# Mutating a minibinder against a VanZ-like domain-containing protein

The target is a VanZ-like domain-containing protein from unclassified Novosphingobium.

Target sequence: MDFFSQYHELKEALVAAMGQSHALMHVHAGLAIYVLFQLVWGTRRGSVPALLCVFFFEAFNEVCDRLFYGSWRGGDTLRDVLLTMLWPSVLVATSHLRRWSWNRRARRLREGQMLSAQVAHRAARAAAPSFTA

Starting binder sequence: SEVKEKFASYVEQMAPLFKKIMPTMAKMKANDDEPDDEDDAELLSLMGEFAKVLAKFLAKADENPGEFKEFFAEQLAQ

Predicted complex (target, then binder):
């Protein structure tokens, strides 16, 4: 039994064992790959590299399916890609929105701190004694 | 064979994309404290280019399904 047949048999066994549709298994696989990559990669936020990893594994899966079946099912490929990428894409988009919001708050805080320092510096200069007056 | 030449051509188109992906990912990990949106945009662009190359390959394979099937059947028989 070749690799592509073994890969197909493994996927069918997993689907049967979990009692899930193939479509739902793509959703689970996408999230599982995203979470595993993000855990190993070790960055503090949802990431485009993790999303890229999910896409690469889904592309690999679709090529393996075509090699096993020997037929081209473009509609099924699009559906499977969309299902696999759905929630990882949402997580990355959410992470970007949160980063943008945090960066705006950080800029406002720094601007306030700089203005406070400028006021304190001007007050200190104004209070300094003068020997010529 | 024609299928083999087409496959090799698409692999050759993908190689430069991977050569850009790896350094960009390393830069993003090193700069996790100061993320740069341009690195994110570059990775998304590279993913889109990879997807376009793959789609062209699969579309060409769909034009000659019997020939493509025989090519991979030969590879699997080895």
């Amino acid at each position: 039994m070749d690799f592509f047949s073994q890969y197909h048999e493994l996927k069918e066994a997993l689907v049967a064992a979990m009692g899930q549709s193939h479509a739902l298994m793509h959703v689970h696989a996408g999230l599982a790959i995203y979470v595993l990559f993000q855990l190993v990669w070790g960055t503090r936020r949802g990431s485009v590299p993790a999303l890229l990893c999910v896409f690469f594994f889904e592309a690999f899966n679709e090529v393996c399916d075509r090699l096993f079946y020997g037929s081209w099912r473009g509609g099924d490929t699009l559906r499977d890609v969309l299902l696999t990428m759905l929630w990882p894409s949402v997580l990355v988009a959410t992470s970007h929105l949160r980063r943008w919001s945090w960066n705006r708050r950080a800029r406002r805080l720094r601007e306030g701190q700089m203005l406070s320092a400028q006021v304190a510096h001007r007050a200190a200069r104004a209070a300094a004694p003068s020997f010529t007056a | 064979s024609e299928v083999k030449e087409k496959f090799a051509s698409y692999v050759e188109q993908m190689a430069p994309l991977f050569k850009k992906i790896m350094p960009t990912m390393a830069k993003m990990k090193a700069n996790d404290d100061e993320p740069d949106d341009e690195d994110d945009a570059e990775l998304l662009s590279l993913m889109g280019e990879f997807a376009k190359v793959l789609a062209k390959f699969l579309a060409k394979a769909d034009e000659n399904p019997g020939e493509f099937k025989e090519f991979f059947a030969e590879q699997l028989a080895q």

Every structure and binding outcome here is a computed prediction; none has been measured.

## Design 1: D32N, D33E, L44D

How do D32N, D33E and L44D alter the interaction with the target?

Result: It is predicted to be greatly diminished, so the starting design remains the incumbent.

The binder's loop residues D32 and D33 form salt bridges with target R44, while its L44, in helix 2, rests against target V48. The mutant cannot be placed reliably. Putting a charge beside valine is a plausible cause, though the loop changes may contribute.

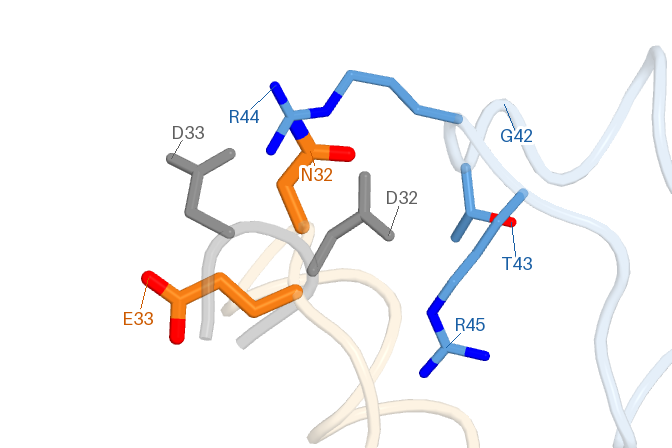
D32N and D33E overlaid on the earlier pose near target G42, T43, R44 and R45, with old side chains gray, new ones orange and target residues blue. In every panel, a dashed line is a polar contact in that particular model; a bond that most other predictions lack is treated as absent in the text.

## Design 2: F18W, L44F, F50S

How should we rate F18W, L44F and F50S?

Result: Most likely harmful to predicted binding.

In binder helix 1, W18 only grazes target F56, which F18 packs against. In helix 2, F44 still meets target V48, while S50 keeps target F56 but loses F55. Thinner packing on these two aromatic rings probably contributes.

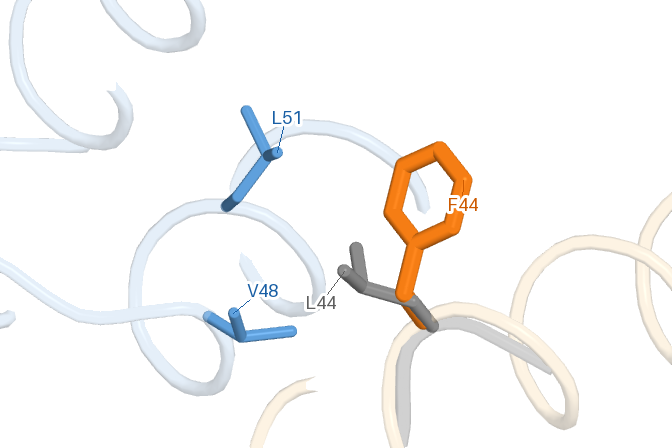
L44F beside target V48 and L51.

## Design 3: K29H, D40N, K69T

Is the K29H, D40N, K69T variant going to bind worse?

Result: Yes, far worse, by prediction.

Binder K29 lies against target W41 and hydrogen-bonds to its backbone. Binder D40 hydrogen-bonds to target H96 and pairs with R99, whereas binder K69 has no steady partner. No dependable complex emerges, perhaps because histidine lacks lysine's reach and asparagine lacks aspartate's charge.

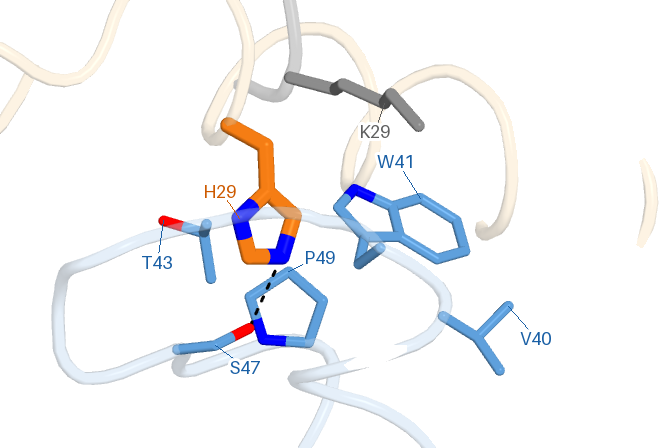
K29H near target V40, W41 and T43.

## Design 4: P35Y, L43H, F68H

Do P35Y, L43H and F68H make a better binder?

Result: No, a much worse one is predicted.

The incumbent's loop residue P35 touches target R45 and R99, its L43 covers target V48 and P49, and its F68 makes no lasting contact. The mutant's position is uncertain. Polar histidine may suit the nonpolar V48 patch poorly, and losing proline may loosen the loop.

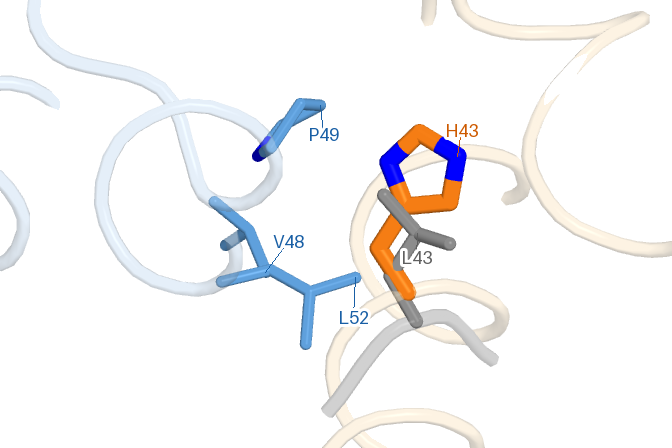
L43H beside target V48, P49 and L52.

## Design 5: D40F, F68A, K69E

Is there any binding penalty from D40F, F68A and K69E?

Result: Yes, a large predicted penalty.

Phenylalanine cannot reproduce binder D40's hydrogen bond to target H96 or its salt bridge to R99, and no convincing binding arrangement remains. The two helix 3 positions lack steady target contacts in the incumbent, which points toward D40F without proving it responsible.

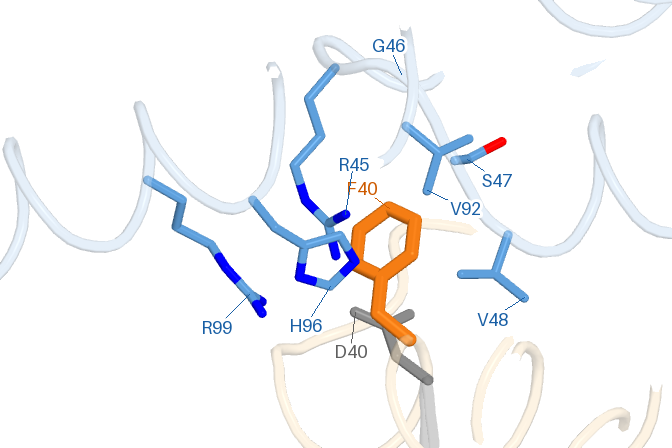
D40F overlaid on the earlier pose near target V48, H96 and R99.

## Design 6: P16A, M47L, K60E

Are P16A, M47L and K60E a good idea or a bad idea for binding?

Result: A good idea; predicted affinity rises sharply. All three mutations carry forward in the new incumbent.

Binder L47, in helix 2, meets target L52 and F55 just as methionine does, and positions 16 and 60 have no steady target contact before or after. Elsewhere, binder L54 gains target F55 and binder F68 gains target V63 and R66, while binder M25 and L58 lose target W41 and W72, respectively.

The less flexible leucine may fit this hydrophobic patch better, and replacing proline may regularize helix 1. No single mutation can take the credit.

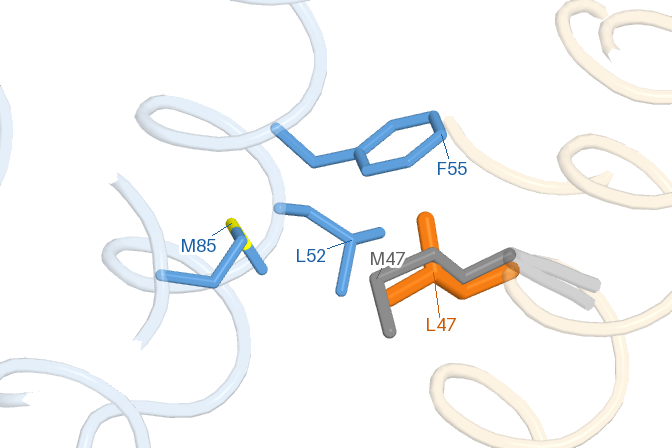
M47L beside target L52, F55 and M85.

## Design 7: F18L, I21V, M28I

What do F18L, I21V and M28I do to the interaction?

Result: They leave predicted binding about the same, and the incumbent stays.

These helix 1 positions keep their respective target partners, F56, L52 and P49, and binder M25 regains target W41. This face seems to tolerate modest hydrophobic exchanges.

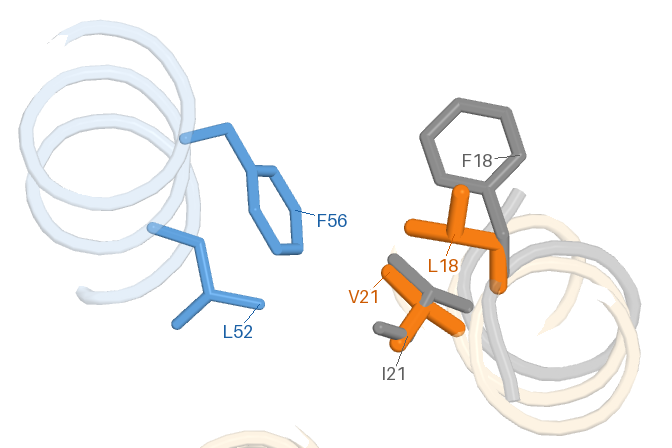
I21V and F18L beside target L52 and F56.

## Design 8: I21L, L44N, L58H

How do I21L, L44N and L58H rate as modifications?

Result: Very harmful, most likely, to modelled binding.

Binder I21, L44 and L58 lie against target L52, V48 and R66, respectively; the variant has no trustworthy placement. Both helix 2 mutations replace leucine with a polar residue, which may weaken that helix's packing face.

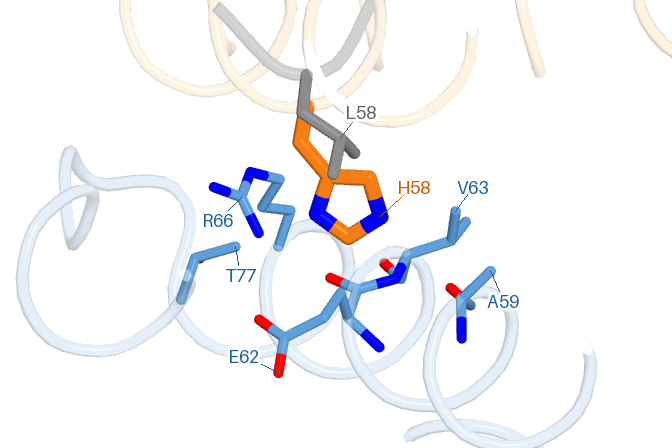
L58H overlaid on the earlier pose near target E62, V63 and R66.

## Design 9: D40G, K69H, F72H

Will D40G, K69H and F72H make the binder hold the target less well?

Result: Yes, it is expected to bind far worse.

In the incumbent, D40 hydrogen-bonds to target H96, K69 to the backbone of target L67, and F72 touches target F4 and L67. The mutant's contacts are unresolved. Glycine removes a bonding side chain and may destabilize helix 2, while the histidines may weaken helix 3's packing.

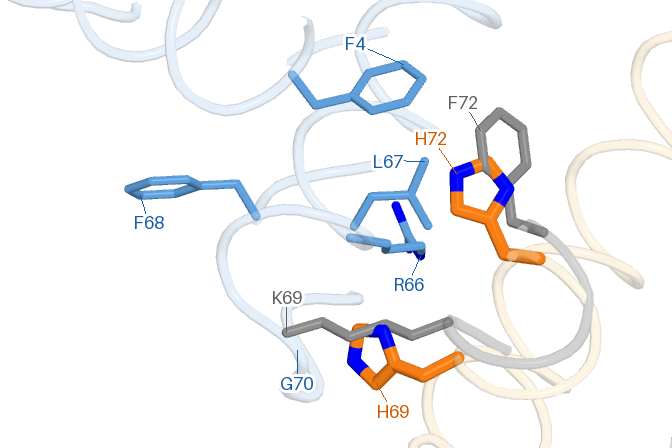
F72H and K69H overlaid on the earlier pose near target F4, R66 and L67.

## Design 10: L44M, A51L, F57M

Do L44M, A51L and F57M improve this binder?

Result: No, predicted binding is much worse.

Binder L44 meets target V48, binder A51 sits against target F55, and binder F57 only brushes target V63. All three stay hydrophobic, yet no reliable complex is modelled. Leucine may be too bulky at position 51, but the contacts do not settle the cause.

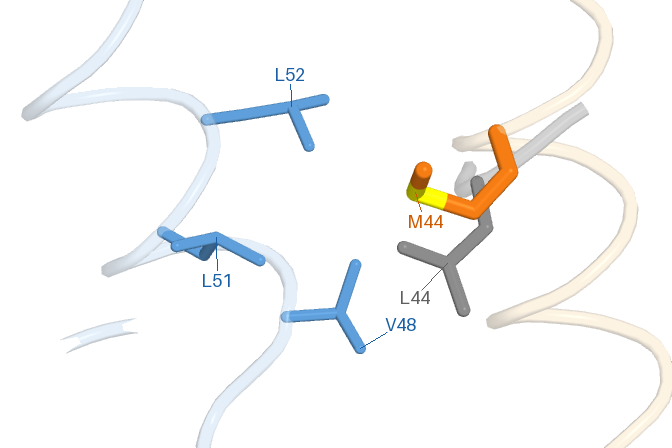
L44M beside target V48, L51 and L52.

## Design 11: I21L, M25F, L44S

Do I21L, M25F and L44S carry any binding penalty?

Result: Yes, a heavy one is predicted.

The incumbent's I21 contacts target L52, its M25 target F37 and P49, and its L44 target V48. The variant finds no clear seat on the target. A rigid ring may not fit where methionine bends, and serine offers little surface to V48.

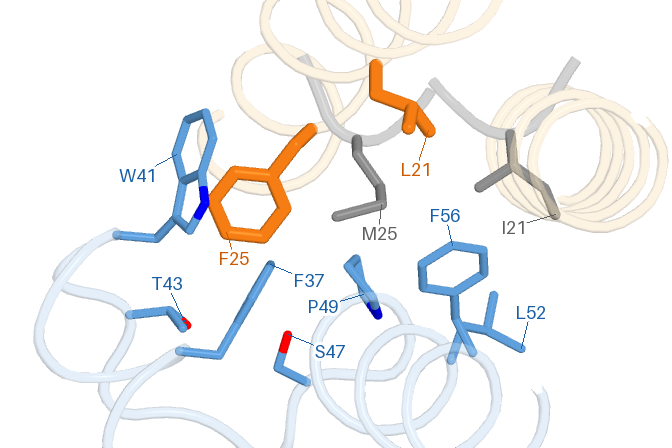
M25F and I21L near target F37, W41, P49 and L52.

## Design 12: L44R, A61S, P65Q

Good idea or bad idea: L44R, A61S and P65Q?

Result: A bad idea; computed binding drops steeply.

Binder L44 rests on target V48, binder A61 skims target R66, and binder P65 touches target G70. The mutant's placement is unreliable. Arginine, like aspartate earlier, may be a poor neighbor for valine, although losing proline could also reshape helix 3.

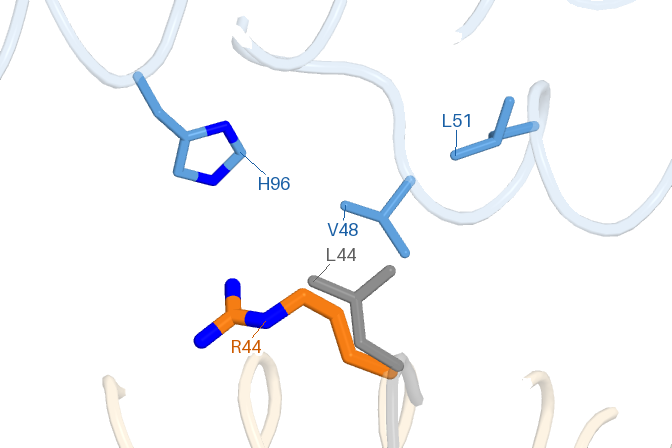
L44R overlaid on the earlier pose near target V48, L51 and H96.

## Design 13: L47F, D62L, F68M

How does the interaction respond to L47F, D62L and F68M?

Result: It is strongly diminished in the prediction.

Binder L47 covers target L52 and F55, binder D62 forms a salt bridge with target R66, and binder F68 contacts target V63, R66 and L67. The new contacts cannot be assigned. Leucine cannot keep the salt bridge, and phenylalanine may crowd position 47.

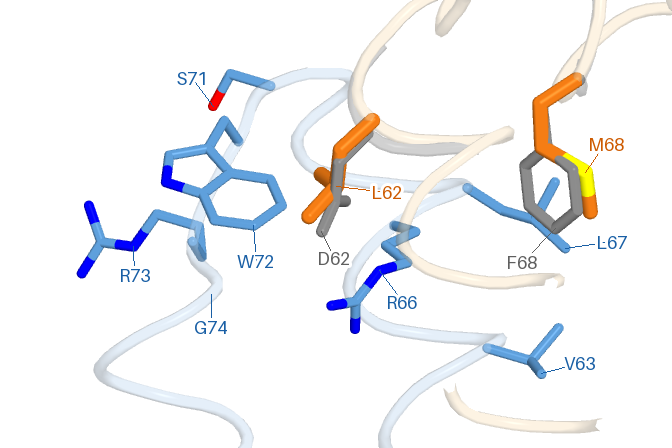
D62L and F68M overlaid on the earlier pose near target V63, R66, L67 and W72.

## Design 14: K29W, L54I, F57L

What rating do K29W, L54I and F57L earn?

Result: Most likely very harmful to predicted affinity.

Binder K29 hydrogen-bonds to the backbone of target W41, binder L54 contacts target F55 and A59, and binder F57 hardly reaches target V63. The variant gives no credible complex. Tryptophan may miss lysine's hydrogen bond, and β-branched isoleucine may disturb helix 2's fit.

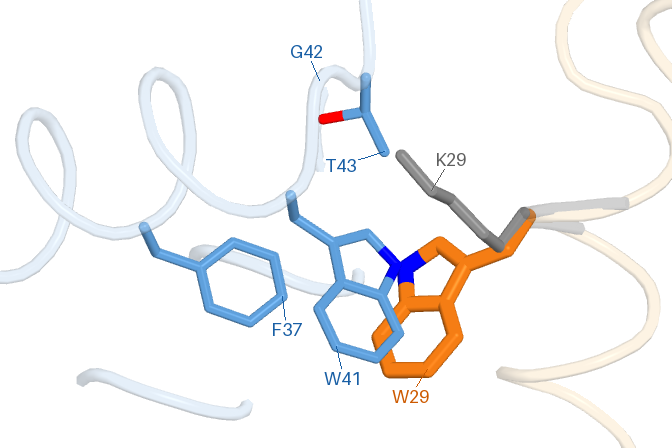
K29W overlaid on the earlier pose near target F37, W41, G42 and T43.

## Design 15: I21E, L47V, D62Y

Is binding going to be worse with I21E, L47V and D62Y?

Result: Yes, predicted binding is far weaker.

Binder I21 and L47 share target L52, and binder D62 pairs with target R66. With the mutant's position in doubt, there are several suspects: a charge beside L52, a shorter side chain at 47, and a lost salt bridge.

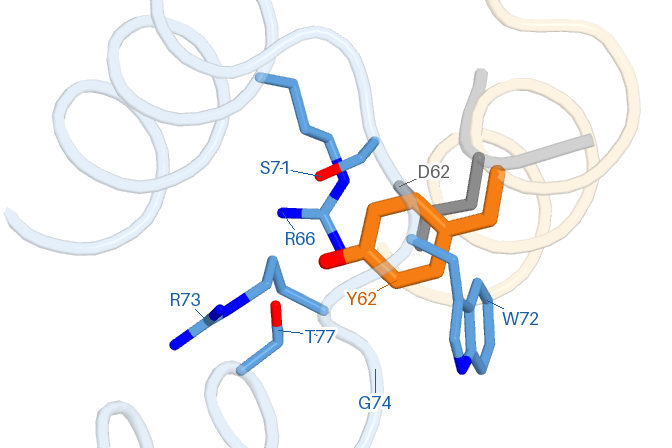
D62Y overlaid on the earlier pose near target R66, S71 and W72.

## Design 16: I21S, P23A, D32P

Do I21S, P23A and D32P make a better binder?

Result: Yes, they are predicted to. This design becomes the incumbent.

Binder S21 contacts target F56, whereas I21 meets L52. Position 23 still has no steady partner. Binder P32 gives up aspartate's salt bridge to target R44 and only brushes T43, R44 and R45. Binder M22, M25 and M28 gain target F56, W41 and R45, respectively, while binder D33, L54 and F68 lose their contacts with target R44, F55 and V63.

The smaller serine and the relocated proline may let helix 1 and the loop settle differently. The R44 salt bridges appear dispensable here.

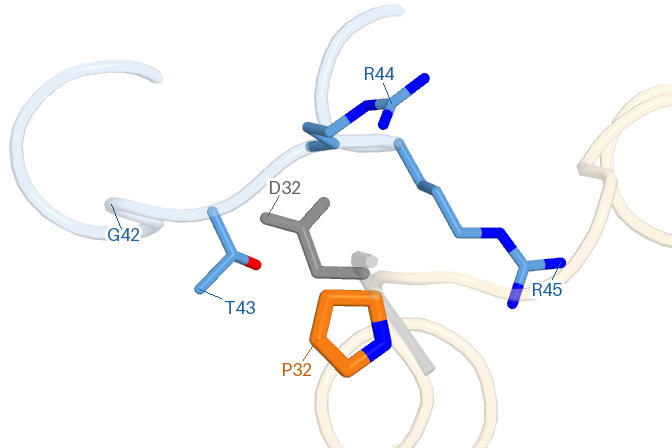
D32P near target G42, T43, R44 and R45.

## Design 17: E34Y, L43V, D62E

Is there any cost to binding from E34Y, L43V and D62E?

Result: Yes, a large predicted cost.

Binder E34 grazes target R45, binder L43 spans target V48, P49 and L52, and binder D62 pairs with target R66. The variant cannot be positioned with confidence. Valine may be too short for its patch, and glutamate, despite keeping the charge, may alter the salt bridge's geometry.

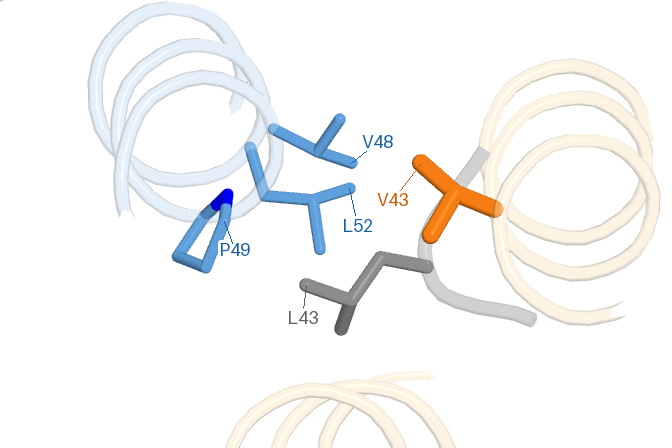
L43V beside target V48, P49 and L52.

## What does this target want from a binder?

Design 16 is the overall best, predicted to bind far better than the start. It carries P16A, I21S, P23A, D32P, M47L and K60E.

Final binder sequence: SEVKEKFASYVEQMAALFKKSMATMAKMKANPDEPDDEDDAELLSLLGEFAKVLAKFLAEADENPGEFKEFFAEQLAQ

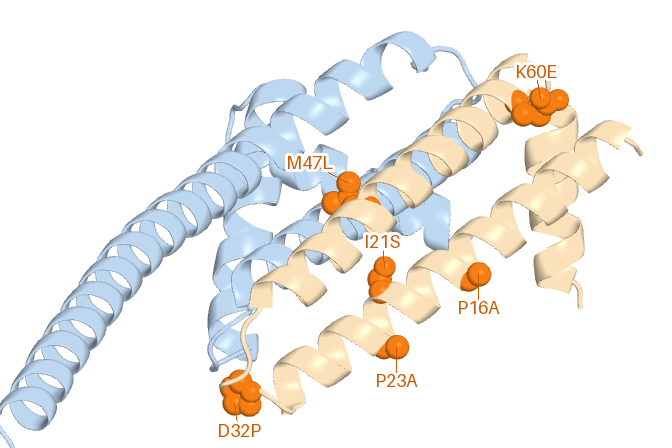
The whole final complex, with the target pale blue, the binder pale orange and side chains that differ from the start as orange spheres.

The predictions favor a hydrophobic center. Binder L43, L44, L47, F50 and A51 cover target V48, P49, L52, F55 and F56, supported by binder F18, M22, M25 and M28. Some of helix 1 is adaptable: positions 18, 21 and 28 accept modest hydrophobic exchanges, and 21 also accepts serine.

Around that center, they favor acidic residues facing target arginines: binder D36, D37 and D40 with R99, D39 with R45, and D62 with R66. Binder D40 also hydrogen-bonds to target H96, and binder K29 to the backbone of target W41. In helix 3, binder F68, K69 and F72 gather around target L67.

They disfavor polar residues on helix 2's hydrophobic face, and every design replacing binder K29, D40, L43, L44 or D62 fares worse, even when the replacement is chemically similar. Because the mutations always come in groups, these preferences for individual positions remain inferences.